Mutating a nanobody against ribosomal protein bS6

The target is bS6, a protein of the small ribosomal subunit, from Aquificota. The site is mainly beta strand, bordered by a helix and part of the charged C-terminal region.

Target sequence, possibly one domain of the protein: MRYYELVFVLKPTLTEEEISSKVESVQSLITSNGGEIYNFEKWGRKELAYPIQNFNSGYYFIINFKTENYELPSKLEYNLRLDEDVIRFLAFKTKPPKKEEVKEETSAEKVEAAE

Starting nanobody (VHH): QVQLQESGGGLVQPGGSLRLSCAASGSTSNISRMGWYRQDPGKGRELVALIGRFGTTLYAGSVKGRFTISRDNAKNTVYLEMSSLKPEDTAVYYCNAQVNYNIYYTEEFWGQGTQVTVSS

Predicted complex (target, then binder):
């Protein structure tokens, strides 16, 4: 079992619906290839230190996942590199989280009481 | 509900240092990212620094290299170490925390702010 963090940045020109659809696509790529997502963070629109593809900002996201499929990070990076809406990404190995830090957030839950 | 309480603001001379703290209380088990924003009178809030649940950081260009964000998840507290302070850093500094309930639903919470004044 290995633990990873993906940081990825979407074009600032995407609508909220397009952003949601793209994030779901990235999450599905992880889960359908043997990854288990245990943390997800929306950081919102942030300025880039340098322009990327003539964009000065982007929507930042973090996904923490674990997997026994050690080819998953490479497959993830390959797919993100080809995705026109993803202007920056980095996947890297991390330490296992403390048990309490992931108790409520180890996987996506069906939407019910929270909405 | 999450409540955020900032401390550590004050008056300092140019080139000086301050350490801001922000303690979260209430329903803190699902806090994901925390961070600091600042606001000049009559302007909107601007990002200073963010830190993820597991330590990934992002800094505004204007503070990179001078400010350091850190957090203590056991205490649900985020810190901002500010050094080489400039008059341009004068602002009200706000603590921010995001709670993630799932991949589609998040909520943000803000503190009341702490004044930082950099003046000779």
């Amino acid at each position: 079992m290995r633990y990873y963090e993906l940081v990825f940045v979407l074009k600032p020109t995407l609508t909220e619906e397009e952003i949601s659809s793209k994030v779901e696509s990235v999450q599905s790529l992880i889960t359908s290839n043997g990854g288990e997502i245990y943390n997800f963070e929306k950081w919102g629109r942030k300025e880039l230190a340098y322009p990327i593809q003539n964009f000065n900002s982007g929507y930042y996201f973090i996904i923490n996942f674990k997997t026994e499929n050690y080819e998953l990070p490479s497959k993830l990076e390959y797919n993100l590199r080809l995705d026109e809406d993803v202007i920056r990404f980095l996947a890297f190995k991390t330490k296992p989280p403390k048990k309490e830090e992931v108790k409520e957030e180890t996987s996506a839950e069906k939407v019910e009481a929270a909405e | 509900q999450v409540q955020l309480q900032e401390s550590g603001g004050g008056l300092v001379q140019p080139g000086g240092s301050l350490r801001l703290s922000c303690a979260a209380s209430g329903s803190t088990s699902n806090i994901s990212r925390m961070g600091w924003y600042r606001q000049d009178p009559g302007k909107g809030r601007e990002l200073v620094a963010l830190i993820g649940r597991f330590g990934t950081t992002l800094y505004a260009g204007s503070v990179k290299g001078r400010f350091t964000i850190s957090r203590d998840n056991a205490k649900n507290t985020v810190y901002l170490e500010m050094s080489s302070l400039k008059p341009e850093d004068t602002a009200v500094y706000y603590c921010n925390a995001q709670v993630n309930y799932n991949i589609y639903y998040t909520e943000e919470f803000w503190g009341q702010g702490t004044q930082v004044t950099v003046s000779s």

Every structure and every verdict on binding here is computed rather than measured. Numbering runs sequentially along each chain, with no antibody scheme. Each trial mutates the best design so far, the parent, which is replaced only when a mutation improves on it.

1. Predicted affinity following p.Tyr105Asn turns out higher. Neither tyrosine nor asparagine at this CDR3 position keeps a persistent contact with the target, so the contacts do not explain the gain. The mutation is carried forward.

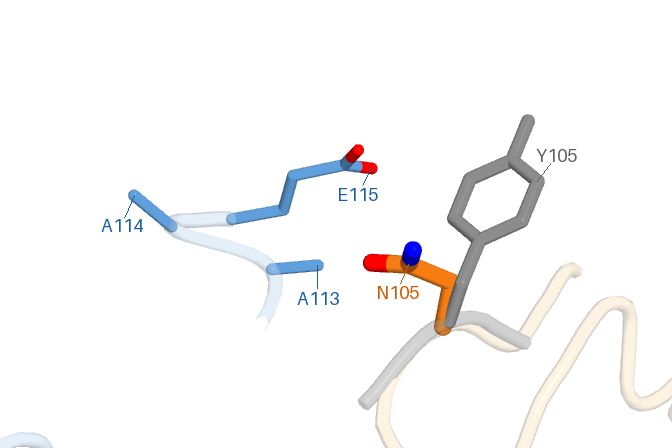
The p.Tyr105Asn site, with the old side chain gray, the new one orange, and target Ala113, Ala114 and Glu115 blue. Only one of the repeated predictions is pictured each time, with dashes for its possible hydrogen bonds; only those that persist from model to model count as bonds in the text.

2. Relative to the parent, p.Asn100Val makes the modelled interaction neither stronger nor weaker. In CDR3, asparagine hydrogen-bonds to the backbone of target Phe40, whereas valine packs against that residue, and binder Ile103 gains contact with target Glu24. Packing seems to repay the lost bond and no more.

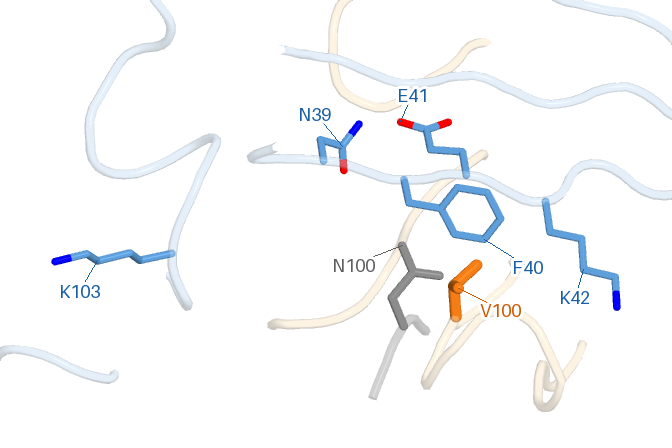
The p.Asn100Val site beside target Asn39, Phe40, Glu41 and Lys42.

3. Against the parent, p.Ile51Leu likely loses on predicted binding. Both isomers only graze target Trp43 from CDR2. Elsewhere, binder Ile103 gains contact with target Ile37, while binder Arg33 loses its bond to the target Trp43 backbone and its proximity to the like-charged target Lys46. The cost looks indirect, with no clear cause in these contacts.

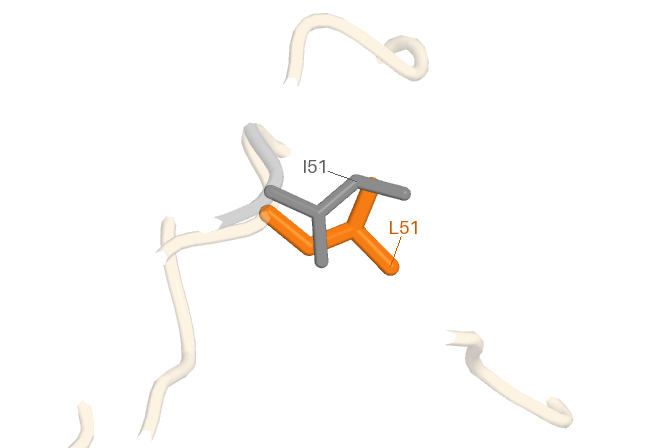
The p.Ile51Leu site, with no target residue near enough to draw.

4. Computed affinity after p.Asn30Lys is unchanged. The CDR1 asparagine only brushes target Lys103, and lysine finds no lasting partner, although binder Ser29 now meets target Glu104. There appears to be little at stake at this peripheral position.

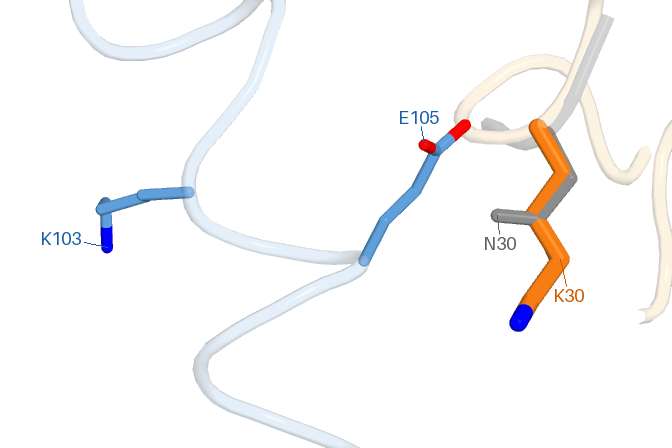
The p.Asn30Lys site with target Lys103 and Glu105.

5. With p.Leu50Ile, predicted binding holds steady. Either side chain lies against target Trp43 and Lys46 from CDR2, suggesting that this patch accepts both aliphatic shapes. Binder Thr106 picks up target Lys42 as binder Thr56 lets go of target Ile62.

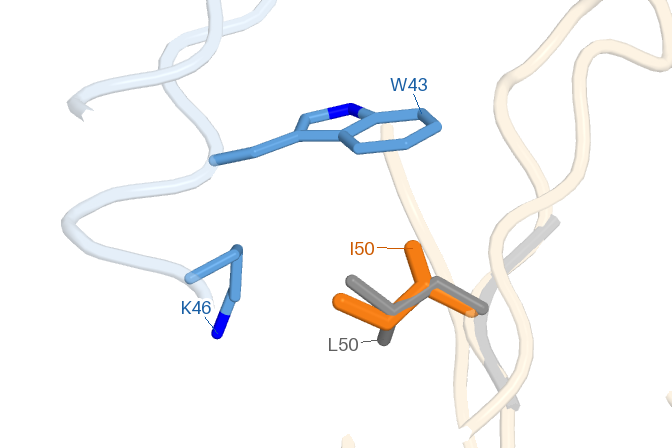
The p.Leu50Ile site with target Trp43 and Lys46.

6. Predicted affinity following p.Tyr104Ile turns out far lower. The CDR3 tyrosine rests against Glu24 on the target helix, and the mutant cannot be placed reliably on the target. A short, branched side chain may be unable to replace the ring's reach and broad face, though there are no trustworthy new contacts to inspect.

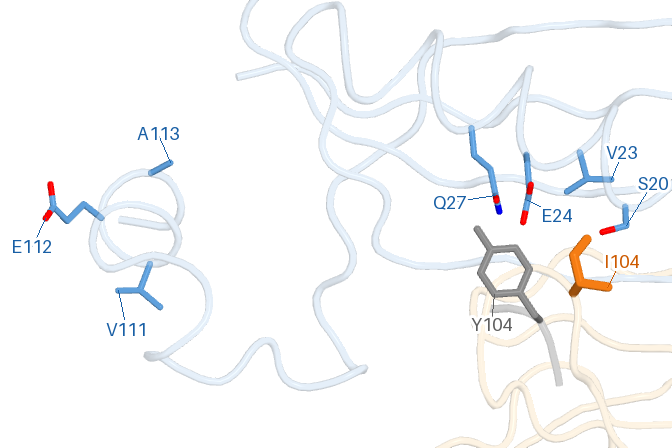
The p.Tyr104Ile site with target Ser20, Val23, Glu24 and Gln27.

7. Relative to the parent, p.Phe54Leu makes the modelled interaction weaker. The CDR2 phenylalanine spans target Tyr38, Asn39, Asn64 and Pro97, while leucine keeps only the asparagines. Tyrosine and proline both make good partners for an aromatic ring, and losing them probably accounts for the drop.

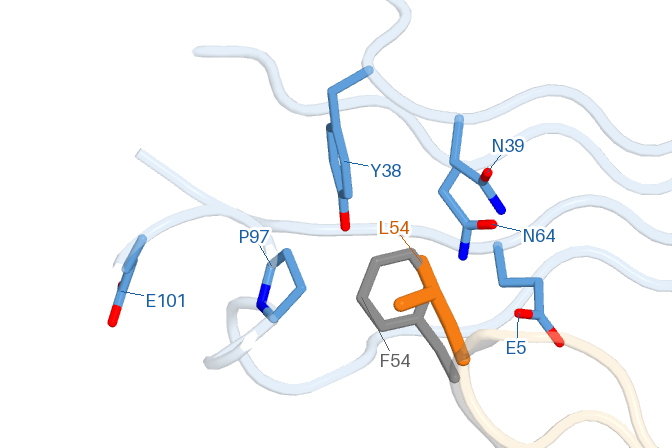
The p.Phe54Leu site among target Tyr38, Asn39, Asn64 and Pro97.

8. Against the parent, p.Gly52Ser likely ties on predicted binding. Glycine in CDR2 makes only glancing contact with target Glu41 and Trp43, whereas serine packs against the tryptophan. The nanobody shifts, and its Tyr104 reaches target Ser20. The added bulk seems to be accommodated without net benefit.

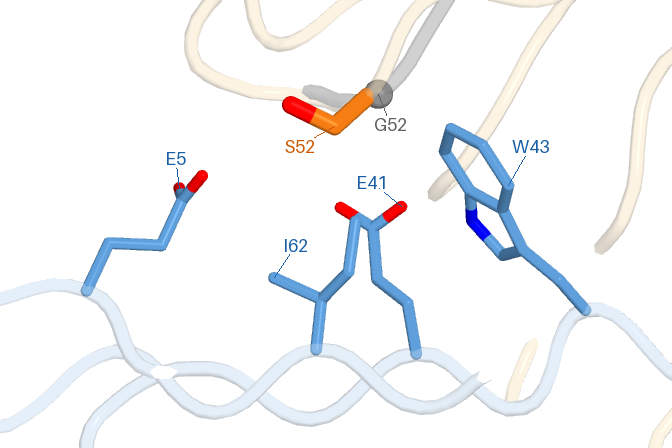
The p.Gly52Ser site with target Glu5, Glu41, Trp43 and Ile62.

9. Computed affinity after p.Ser32Gly is improved. Serine in CDR1 sits against target Glu41, which glycine scarcely reaches, so added contact is not the reason. Glycine may relieve crowding or allow the loop a better backbone conformation. This design, which also carries Asn105, becomes the parent.

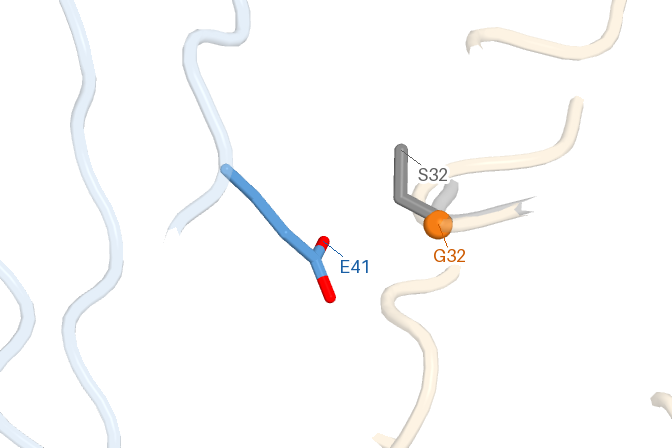
The p.Ser32Gly site beside target Glu41.

10. With p.Phe54Tyr, predicted binding holds steady. Tyrosine keeps the ring's contacts with target Tyr38, Asn39, Asn64 and Pro97, and also packs against target Glu101 and bonds to its backbone. Binder Arg53 and Thr106 gain target Lys103 and Lys42, respectively. Perhaps the cost of desolvating the hydroxyl offsets these additions; the parent keeps phenylalanine.

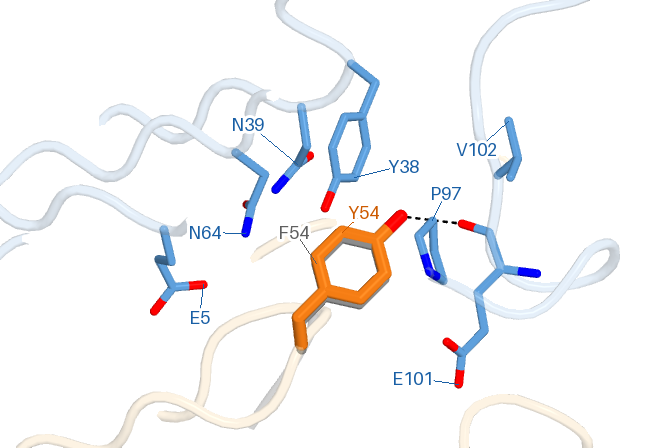
The p.Phe54Tyr site among target Tyr38, Asn39, Asn64, Pro97 and Glu101.

11. Predicted affinity following p.Asn100Thr turns out much higher. In this parent the asparagine packs against target Glu41. Threonine keeps that contact, adds target Phe40 and hydrogen-bonds to the backbone of target Lys42. Further off, binder Asn73, Ala74 and Ile103 gain target Glu101, Glu100 and Phe61, respectively. Since the similarly shaped valine only ties, albeit in an earlier parent, the advantage plausibly comes from combining a compact branch with a hydroxyl that can engage the strand. The mutation is carried forward.

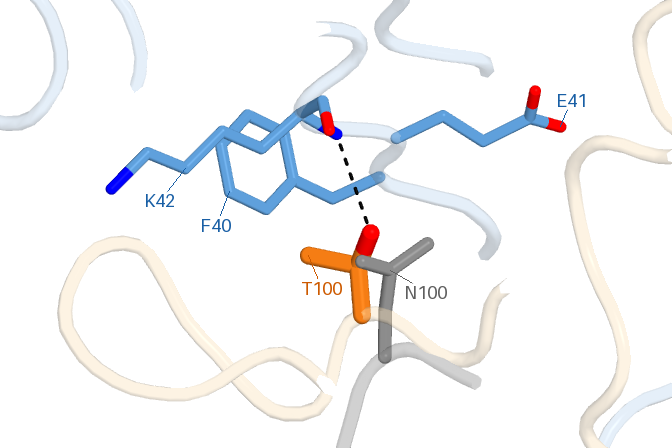
The p.Asn100Thr site along target Phe40, Glu41 and Lys42.

12. Relative to the parent, p.Thr100Ser makes the modelled interaction weaker. Serine retains target Phe40 but loses both the Glu41 packing and the Lys42 backbone bond. Binder Arg33 moves its bond from the backbone of target Trp43 to that of Lys42 and leaves target Lys46, which also loses its bond to binder Tyr37. Threonine's methyl group probably supplies packing and keeps the hydroxyl oriented.

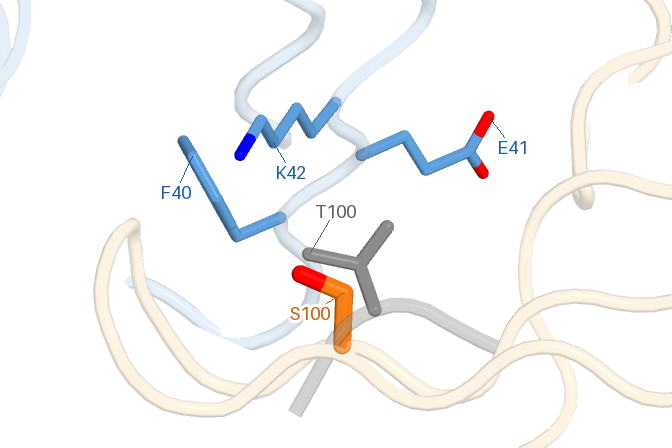
The p.Thr100Ser site along target Phe40, Glu41 and Lys42.

13. Against the parent, p.Tyr104Trp likely ties on predicted binding. Tyrosine lies against target Ser20 and Glu24 and hydrogen-bonds to the glutamate, while tryptophan directs both its packing and its bond to the serine. Taken with the isoleucine result, this suggests that the helix suits a large aromatic bearing a hydrogen-bond donor. Tyrosine stays.

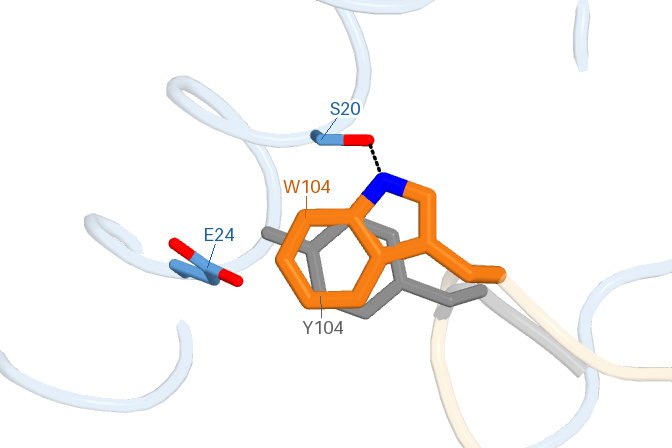
The p.Tyr104Trp site with target Ser20 and Glu24.

14. Computed affinity after p.Thr100Arg is sharply reduced. Threonine fits closely against target Phe40, Glu41 and Lys42, whereas the arginine mutant yields no dependable model of the complex. A long, charged side chain probably has no room so near the strand.

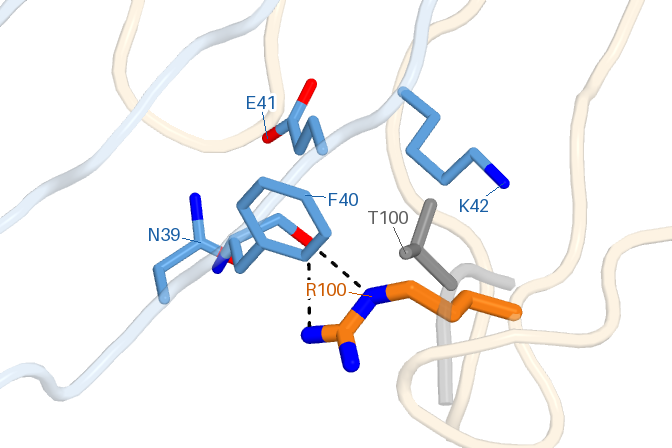
The p.Thr100Arg site with target Asn39, Phe40, Glu41 and Lys42.

15. With p.Arg53Val, predicted binding weakens greatly. Valine preserves this CDR2 position's main-chain bond to target Glu41 and its packing against target Glu101, but loses arginine's bond to the Glu101 backbone. Binder Thr100 also gives up target Glu41 and its bond to the target Lys42 backbone. Arginine's long polar side chain may tether the target's C-terminal region in a way valine cannot.

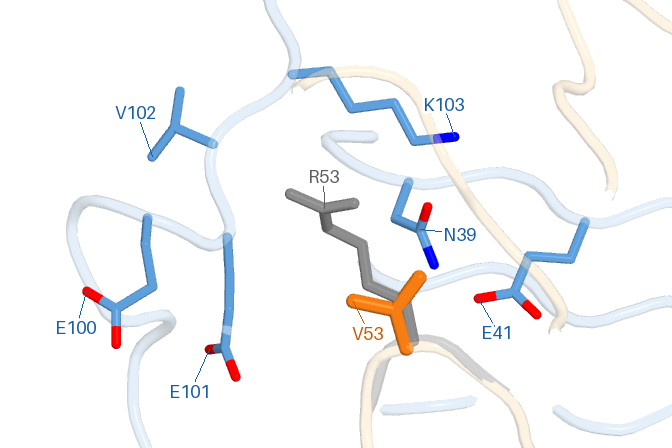
The p.Arg53Val site with target Asn39, Glu41, Glu100 and Glu101.

16. Predicted affinity following p.Arg33Val turns out unchanged. The CDR1 arginine packs against target Trp43 and bonds to its backbone, but sits near the positive charge of target Lys46. Valine keeps only the packing, so relief of repulsion may balance the lost bond. Binder Thr56 loses target Ile62, and binder Thr100 loses the same contacts as in trial 15, suggesting that those alone do not explain the drop there.

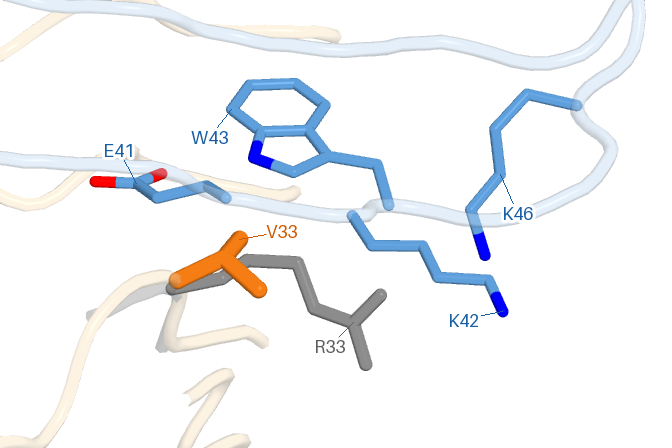
The p.Arg33Val site with target Glu41, Lys42, Trp43 and Lys46.

The best design comes from trial 11 and combines p.Tyr105Asn, p.Ser32Gly and p.Asn100Thr. It is predicted to bind far better than the starting nanobody, through a confidently modelled interface.

Final sequence: QVQLQESGGGLVQPGGSLRLSCAASGSTSNIGRMGWYRQDPGKGRELVALIGRFGTTLYAGSVKGRFTISRDNAKNTVYLEMSSLKPEDTAVYYCNAQVTYNIYNTEEFWGQGTQVTVSS

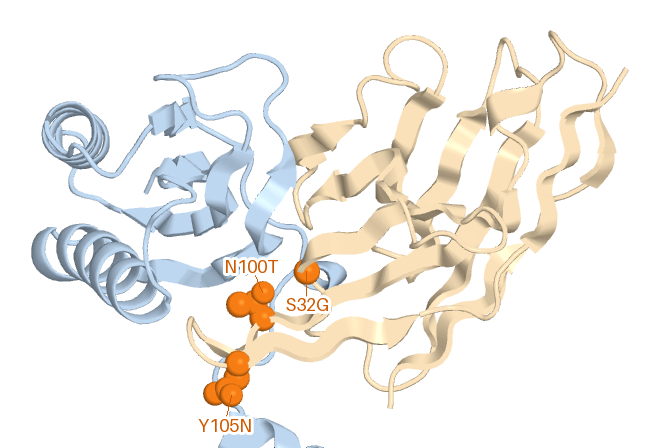
The whole final complex, with the target pale blue, the binder pale orange and the side chains that differ from the start as orange spheres.

The predictions favor a binder that engages the target strand from Phe40 to Trp43 through both packing and bonds to its backbone. Threonine is the best residue tried at binder position 100, apparently because it offers both in little space. Around it, they favor arginine at binder position 53 to reach the target Glu101 backbone, phenylalanine or tyrosine at 54 against target Tyr38 and Pro97, and tyrosine or tryptophan at 104 on the helix. Binder Ile103 packs between helix and strands, though no trial tests it.

Glycine at binder position 32 and asparagine at 105 are also preferred, for reasons the contacts leave open, while positions 30, 33, 50 and 52 tolerate the substitutions tried. The predictions argue against aliphatic replacements for the binder's rings at 54 and 104, valine at 53, leucine at 51, and either serine or arginine at 100.